Shaping a nanobody for an HD domain-containing protein

How does one binder satisfy acids, bases and exposed backbone at once? This site on an HD domain-containing protein from Actinomycetes presents all three: an acidic patch, a flank rich in arginine and lysine, and a loop offering backbone hydrogen bonds.

Target sequence: MESIDVIADRIAARAHEGQVDKSGVDYIAHLRRVAQRVQPNTVDARAAALLHDVLEDTSVTPDELTLAGMPPHVVRAVELLTRRRGLSNSDYYAQIRGNALALAVKLADIADNSDPSRLSSLDLPTQQRLREKYSTARQQLSGR

Starting nanobody: EVQLVESGGGLVQAGGSLRLSCVASGIILGDGRQAWYRQPPGNERDWVATIQGSWTNYADSVKGRFTVSRDNAKNTLYLQMNSLEPEDTATYYCWDKLDEIWGQGTLVTVSS

Structure prediction before any mutation:
Amino acid sequence: MESIDVIADRIAARAHEGQVDKSGVDYIAHLRRVAQRVQPNTVDARAAALLHDVLEDTSVTPDELTLAGMPPHVVRAVELLTRRRGLSNSDYYAQIRGNALALAVKLADIADNSDPSRLSSLDLPTQQRLREKYSTARQQLSGR
Amino acid sequence: EVQLVESGGGLVQAGGSLRLSCVASGIILGDGRQAWYRQPPGNERDWVATIQGSWTNYADSVKGRFTVSRDNAKNTLYLQMNSLEPEDTATYYCWDKLDEIWGQGTLVTVSS
């Protein structure tokens, strides 16, 4: 039986096909870097990391993740990582802070997005806004 | 000060068309990631379409009928909706990933 992180990689690669990051690199590369970075680096955490944008940007549904073999706690972590209309930023961060798997993935996501080599290609005002965004996000996730 | 404002909603007969606009102020949309969502009456939010740079993606239910686009000179995101059906009735929202903000929504009602 395939490990669920291998299954998650296939789902994410298919769902995000053609999507690129701000540098023109395939979006799946970002997801794979987040999966490599997440701590603790369990199979479940790698699967959640690979899938963390799939409900936001693609037609994939939580039921499809379940049918593909994702355990309920992985599906829930992906749901908590997904923005929803009517959910405030503070409530979004609070629900992530309250779930160890979602928190681990979100911290790894922020770390990859704030990597200096990835930020350096952006104009300075955008770099500054992103640094402030990620600093605020880390503070919210720590509860401080 | 920072906001997204949707407009262009209204009542339209099945088979008709509408163009929704989402004007950003206080931020620049640029080549960033923006999306359209909709909330049908009494139901949860549904993803509709995403644009990031030149990449676009659509929910299966709207593919071929809806087109997302962006005019950076006007700092405006658009959703062109053709061949509308009653099932498309919803409040439509725009979302900007970078600044993590939603618009207030614009109601689209499609009558049979």

Every structure and binding outcome here is predicted, and none is measured. Numbering runs sequentially along each chain, without an antibody scheme. Residues belong to the binder unless marked as the target's.

Initially, R33 and K97 meet the acids, CDR2 lies along the loop, and D99 and E100 face the basic flank. Each candidate adds swaps to the working design, the best so far, and only improvements are carried forward.

Q: If I introduce Q34Y/T56I, does binding go down?

A: No, predicted binding holds about steady. Neither position 34 in CDR1 nor 56 in CDR2 keeps a steady target contact, before or after. Elsewhere, K97 gains a salt bridge to target D57 and L98 meets target K22, without evident benefit. The starting design stays.

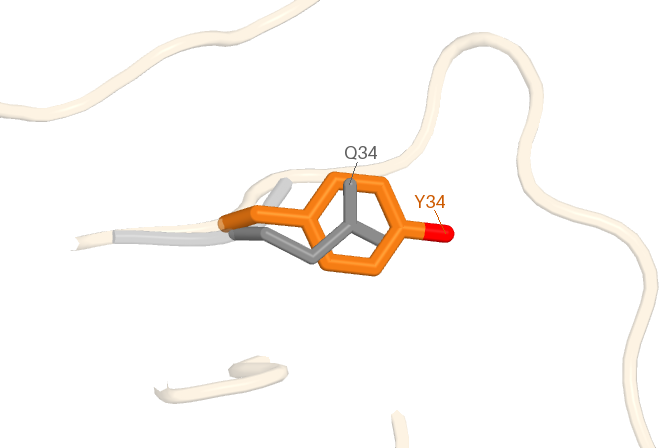
Q34Y has no target residue near enough to draw; close-ups show old side chains in gray, new ones in orange and target residues in blue. Only one of the repeated predictions is pictured each time, with dashes for its possible hydrogen bonds; the description keeps to bonds found in a majority of the models.

Q: Does D99T/E100L disrupt association with the target?

A: Yes, predicted association is weaker. In CDR3, D99 forms a salt bridge with target R129, while E100 pairs with target R83 and K133. The neutral replacements yield no reliable pose, suggesting that at least one of these acids matters.

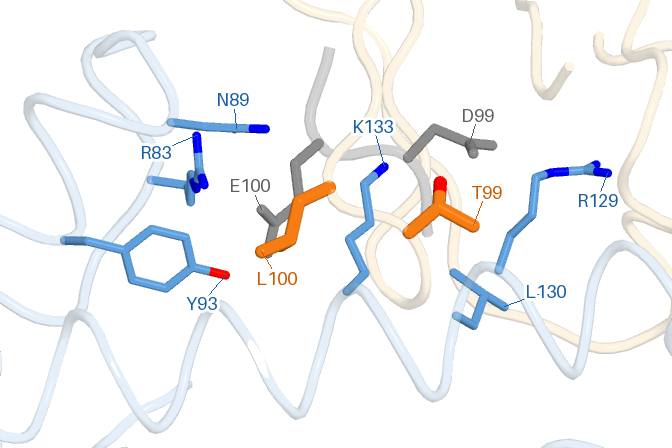
D99T/E100L with target R83, N89, Y93, R129, L130 and K133.

Q: Does N57R/D99Y raise, lower or preserve binding?

A: It raises predicted binding. Position 57 in CDR2 trades a hydrogen bond to the backbone of target D57 for bonds to the backbone of target A15 and E17. Y99 rests against target R129 in place of the salt bridge, while framework R45 releases target R83 and R84. Either swap could be responsible, but position 99 apparently needs no acid. This becomes the working design.

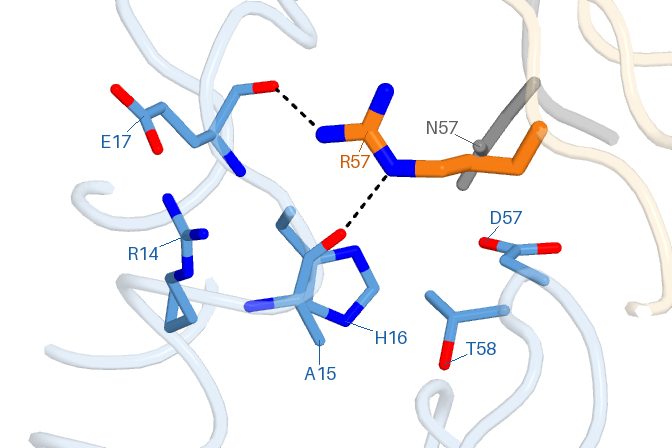
N57R with target R14, A15, H16, E17, D57 and T58.

Q: Would W55Y/R57N hurt how this binder sticks?

A: Yes, it is predicted to hurt badly. In CDR2, W55 spreads over target H16, G18, Q19, D57 and T58, and both it and R57 bond to the backbone of target E17. Shrinking both may remove too much support, though the candidate cannot be placed reliably enough to tell.

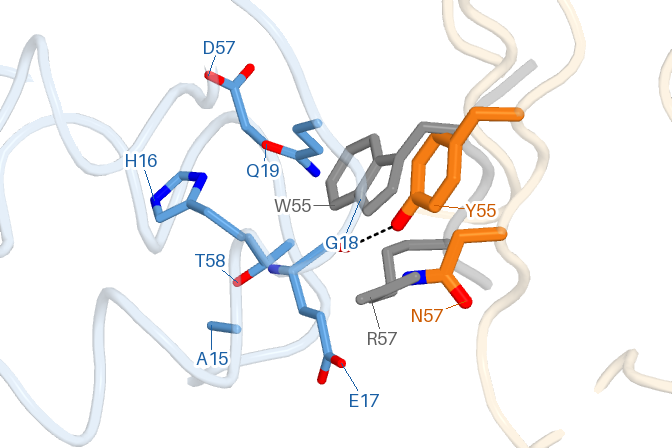
W55Y/R57N with target A15 through Q19, D57 and T58.

Q: If the working design acquires I28T/R57Y, which way does binding move?

A: Upward, the prediction says. The pose shifts, and Y57 leaves the arginine's partners to lie against target Q19 and bond to the backbone of target V20. Tyrosine suits such a loop, offering a flat ring and a hydroxyl. W55 now reaches target V20, while R33 loses target Y27 and D53. Position 28 in CDR1 has no lasting contact either way, so R57Y is the likelier contributor, though it is not isolated. Both swaps are kept.

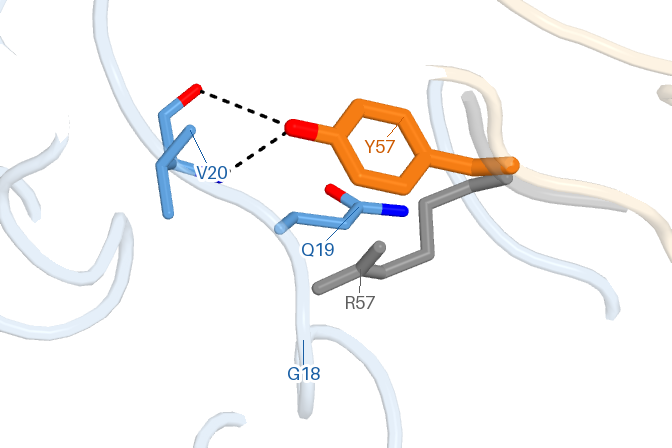
R57Y with target G18, Q19 and V20, the old binder laid onto the new pose.

Q: True or false: R33S/Y99I changes binding very little.

A: False; modelled binding deteriorates sharply. R33 in CDR1 forms a salt bridge with target D57, and Y99 both touches and hydrogen-bonds to target R129. Serine lacks the charge and isoleucine the ring and hydroxyl, so either loss could explain why no dependable pose emerges.

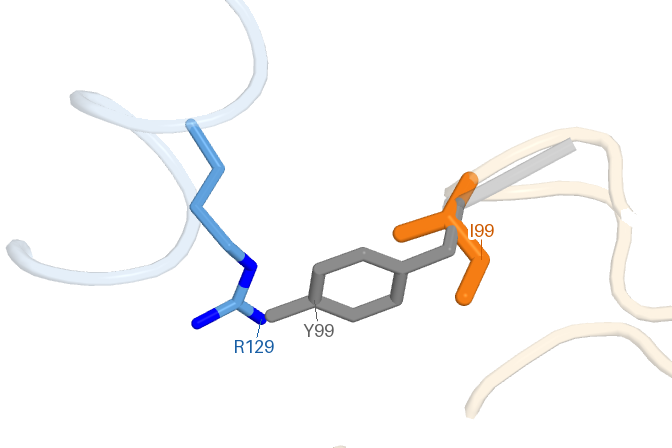
Y99I with target R129, the candidate laid onto the earlier pose.

Q: So if I introduce Q52L/Y99Q, does binding go down?

A: Yes, it is predicted to drop steeply. Q52 in CDR2 bonds to the backbone of target V20, which a leucine side chain cannot do, and Q99 has no ring to lay against target R129. The candidate's pose is uncertain, so these explanations are tentative.

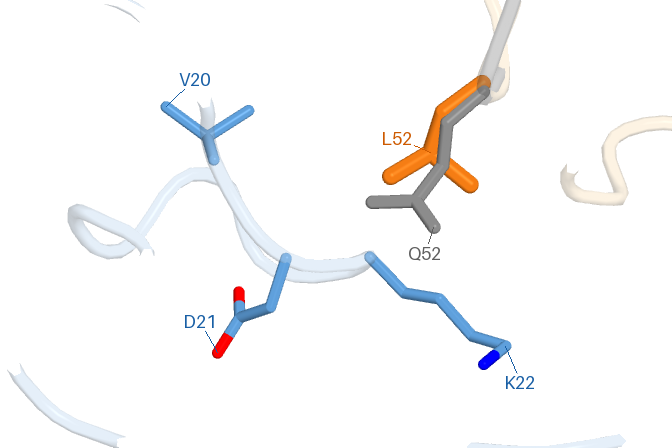
Q52L with target V20, D21 and K22, the candidate laid onto the earlier pose.

Q: Does Y57D/L98K disrupt association?

A: Yes, computed association is severely disrupted, with no trustworthy pose. Aspartate removes the ring lying on target Q19. In CDR3, L98 nestles against target R129 and L130, where lysine would put a positive charge beside an arginine and a nonpolar side chain. Both changes are plausible liabilities.

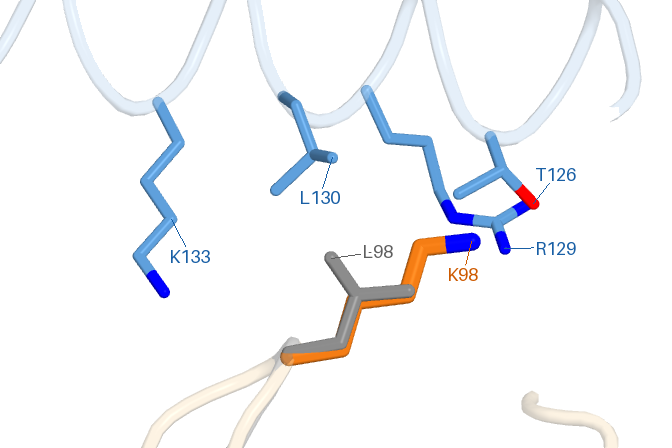
L98K with target T126, R129, L130 and K133, the candidate laid onto the earlier pose.

Q: Does Y57N/Y99D raise, lower or preserve binding?

A: It greatly lowers predicted binding. The original residues recover their contacts, N57 with the backbone of target D57 and D99 with target R129. But Y57's hold on target Q19 and V20 disappears, and W55 also loses target V20. The restored contacts seem poor compensation.

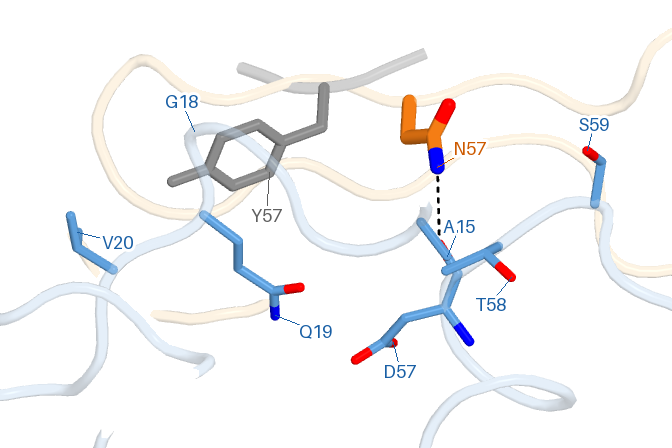
Y57N with target A15, G18, Q19, V20 and D57 through S59.

Q: Would Q34Y/Y57N hurt how the binder sticks?

A: Yes, a large loss is expected. The pose shifts, N57 returns to the backbone of target D57, and W55 again leaves target V20. Y34 makes no stable contact and Y99 is retained, which points toward losing Y57 as the cause.

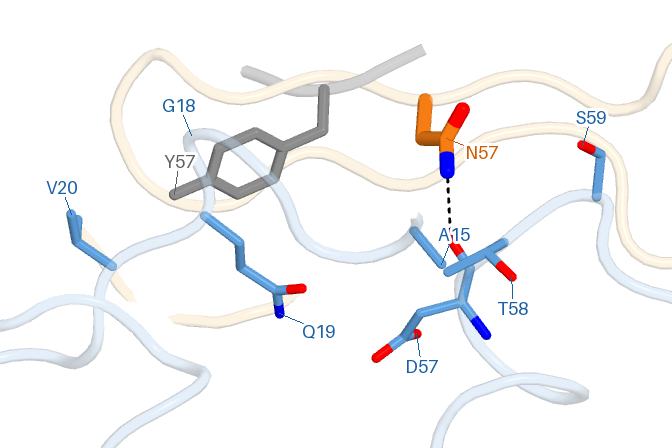
Y57N with target G18, Q19, V20, D57 and their neighbours.

Q: If the working design acquires Y57R/A59P, which way does binding move?

A: Far downward, in the model. R57 bonds to the backbone of target A15 and E17 again, and positions 55 and 57 both give up target V20. Position 59 in CDR2 only grazes target S59 as either residue. Arginine, part of an earlier gain over asparagine, seems inferior to tyrosine, although proline may also strain the binder's backbone.

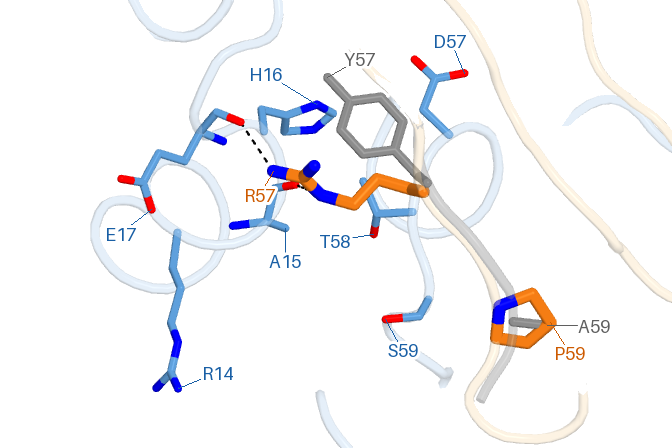
Y57R/A59P with target R14 through E17 and D57 through S59, the old binder laid onto the new pose.

Q: True or false: Q52I/Y57N changes binding very little.

A: False; predicted binding is far weaker. I52 leans on target Q19 instead of bonding to the backbone of target V20, and N57 finds no steady partner. W55 moves from target V20 to target G18 and Q19. The new packing apparently cannot replace the lost hold.

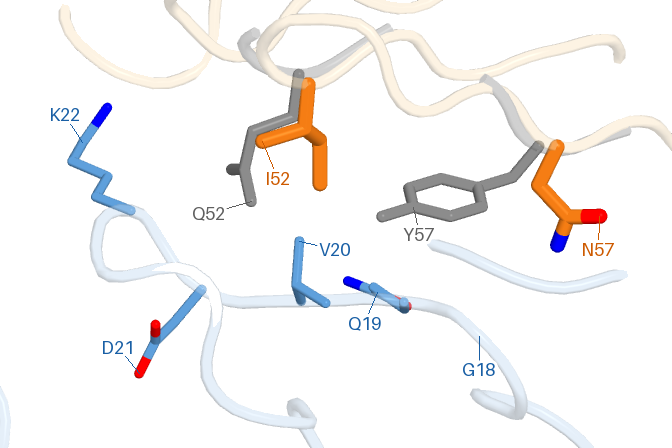
Q52I/Y57N with target G18 through K22.

Q: If I introduce W55Y/W95K, does binding go down?

A: No, predicted binding goes up greatly. In CDR3, W95 lies against target R83, whereas K95 forms a salt bridge with target E56. Y55 keeps the contact with target V20, whose backbone gains a hydrogen bond from R33. E100 now sits near the like charge of target E56, which the lysine may offset.

The salt bridge is an appealing explanation, but neither swap is tested alone. W55Y fares poorly alongside R57N earlier, so context may matter. This candidate becomes the working design.

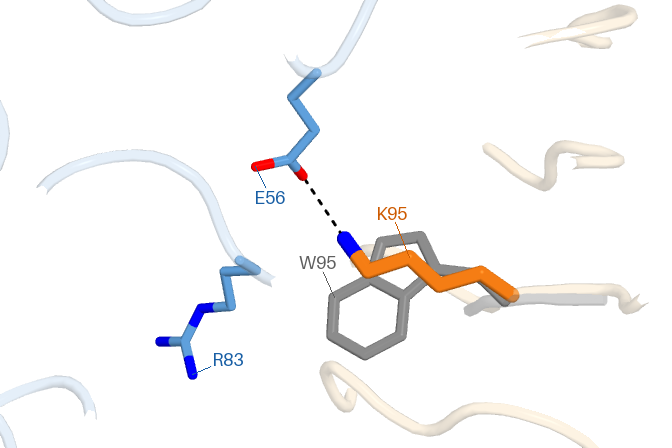
W95K with target E56 and R83.

Q: Does Y55W/Y57N disrupt association?

A: Yes, predicted association suffers greatly. W55 covers target G18 and Q19 and bonds to the backbone of target E17, while N57 turns to target D57. Both positions, along with R33, lose target V20. Q52 regains its bond there, which appears insufficient.

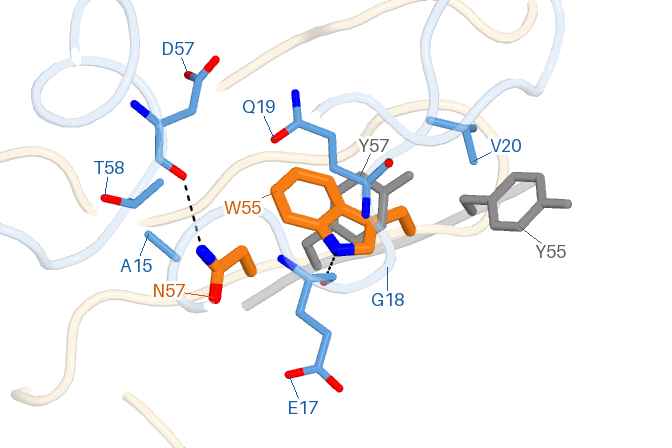
Y55W/Y57N with target A15, E17 through V20, D57 and T58.

Q: Does Y57L/A59S raise, lower or preserve binding?

A: It lowers modelled binding by a wide margin. L57 still touches target Q19 but loses target G18 and the hydrogen bond to target V20. R33 also releases that backbone, although Q52 gains bonds to target V20 and D21. Position 59 still only brushes target S59, suggesting that nonpolar packing alone is inadequate at position 57. The working design stays.

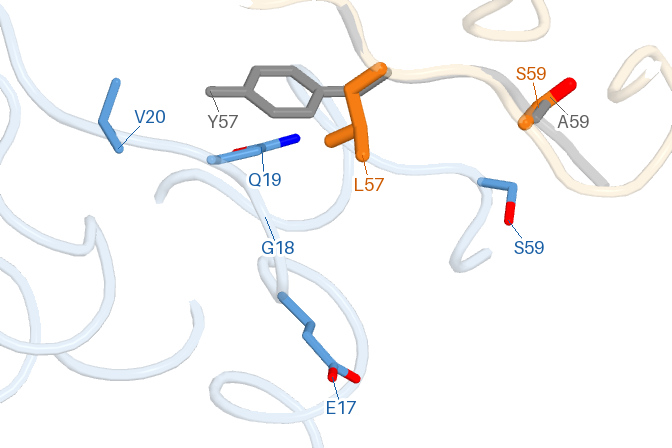
Y57L/A59S with target E17 through V20 and S59.

The best design overall is the W55Y/W95K candidate, which carries I28T/W55Y/N57Y/W95K/D99Y relative to the start. It is predicted to bind far better than the starting nanobody, with a confidently modelled interface.

Final sequence: EVQLVESGGGLVQAGGSLRLSCVASGITLGDGRQAWYRQPPGNERDWVATIQGSYTYYADSVKGRFTVSRDNAKNTLYLQMNSLEPEDTATYYCKDKLYEIWGQGTLVTVSS

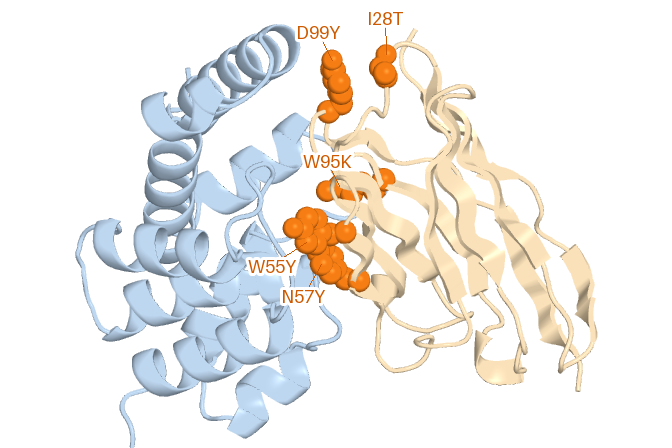
The whole final complex, with the target pale blue, the binder pale orange and side chains that differ from the start as orange spheres.

For the target's loop, the predictions favor tyrosine at binder position 57, covering target G18 and Q19 and bonding to the backbone of target V20, with aromatic Y55 alongside. For the acidic patch, they favor positive charges: R33 at target D57, and K95 and K97 at target E56.

On the basic flank, they favor nonpolar L98 and aromatic Y99 against target R129, with acidic E100 between target R83 and K133. Framework aromatics Y37, W47, Y93 and W102 complete the interface, though they and K97 are never varied.

Because swaps come in pairs, the warnings are inferences. The predictions argue against stripping the charge from R33 or E100, adding a positive charge at 98, or making 52 nonpolar. Most consistently, they argue against replacing Y57.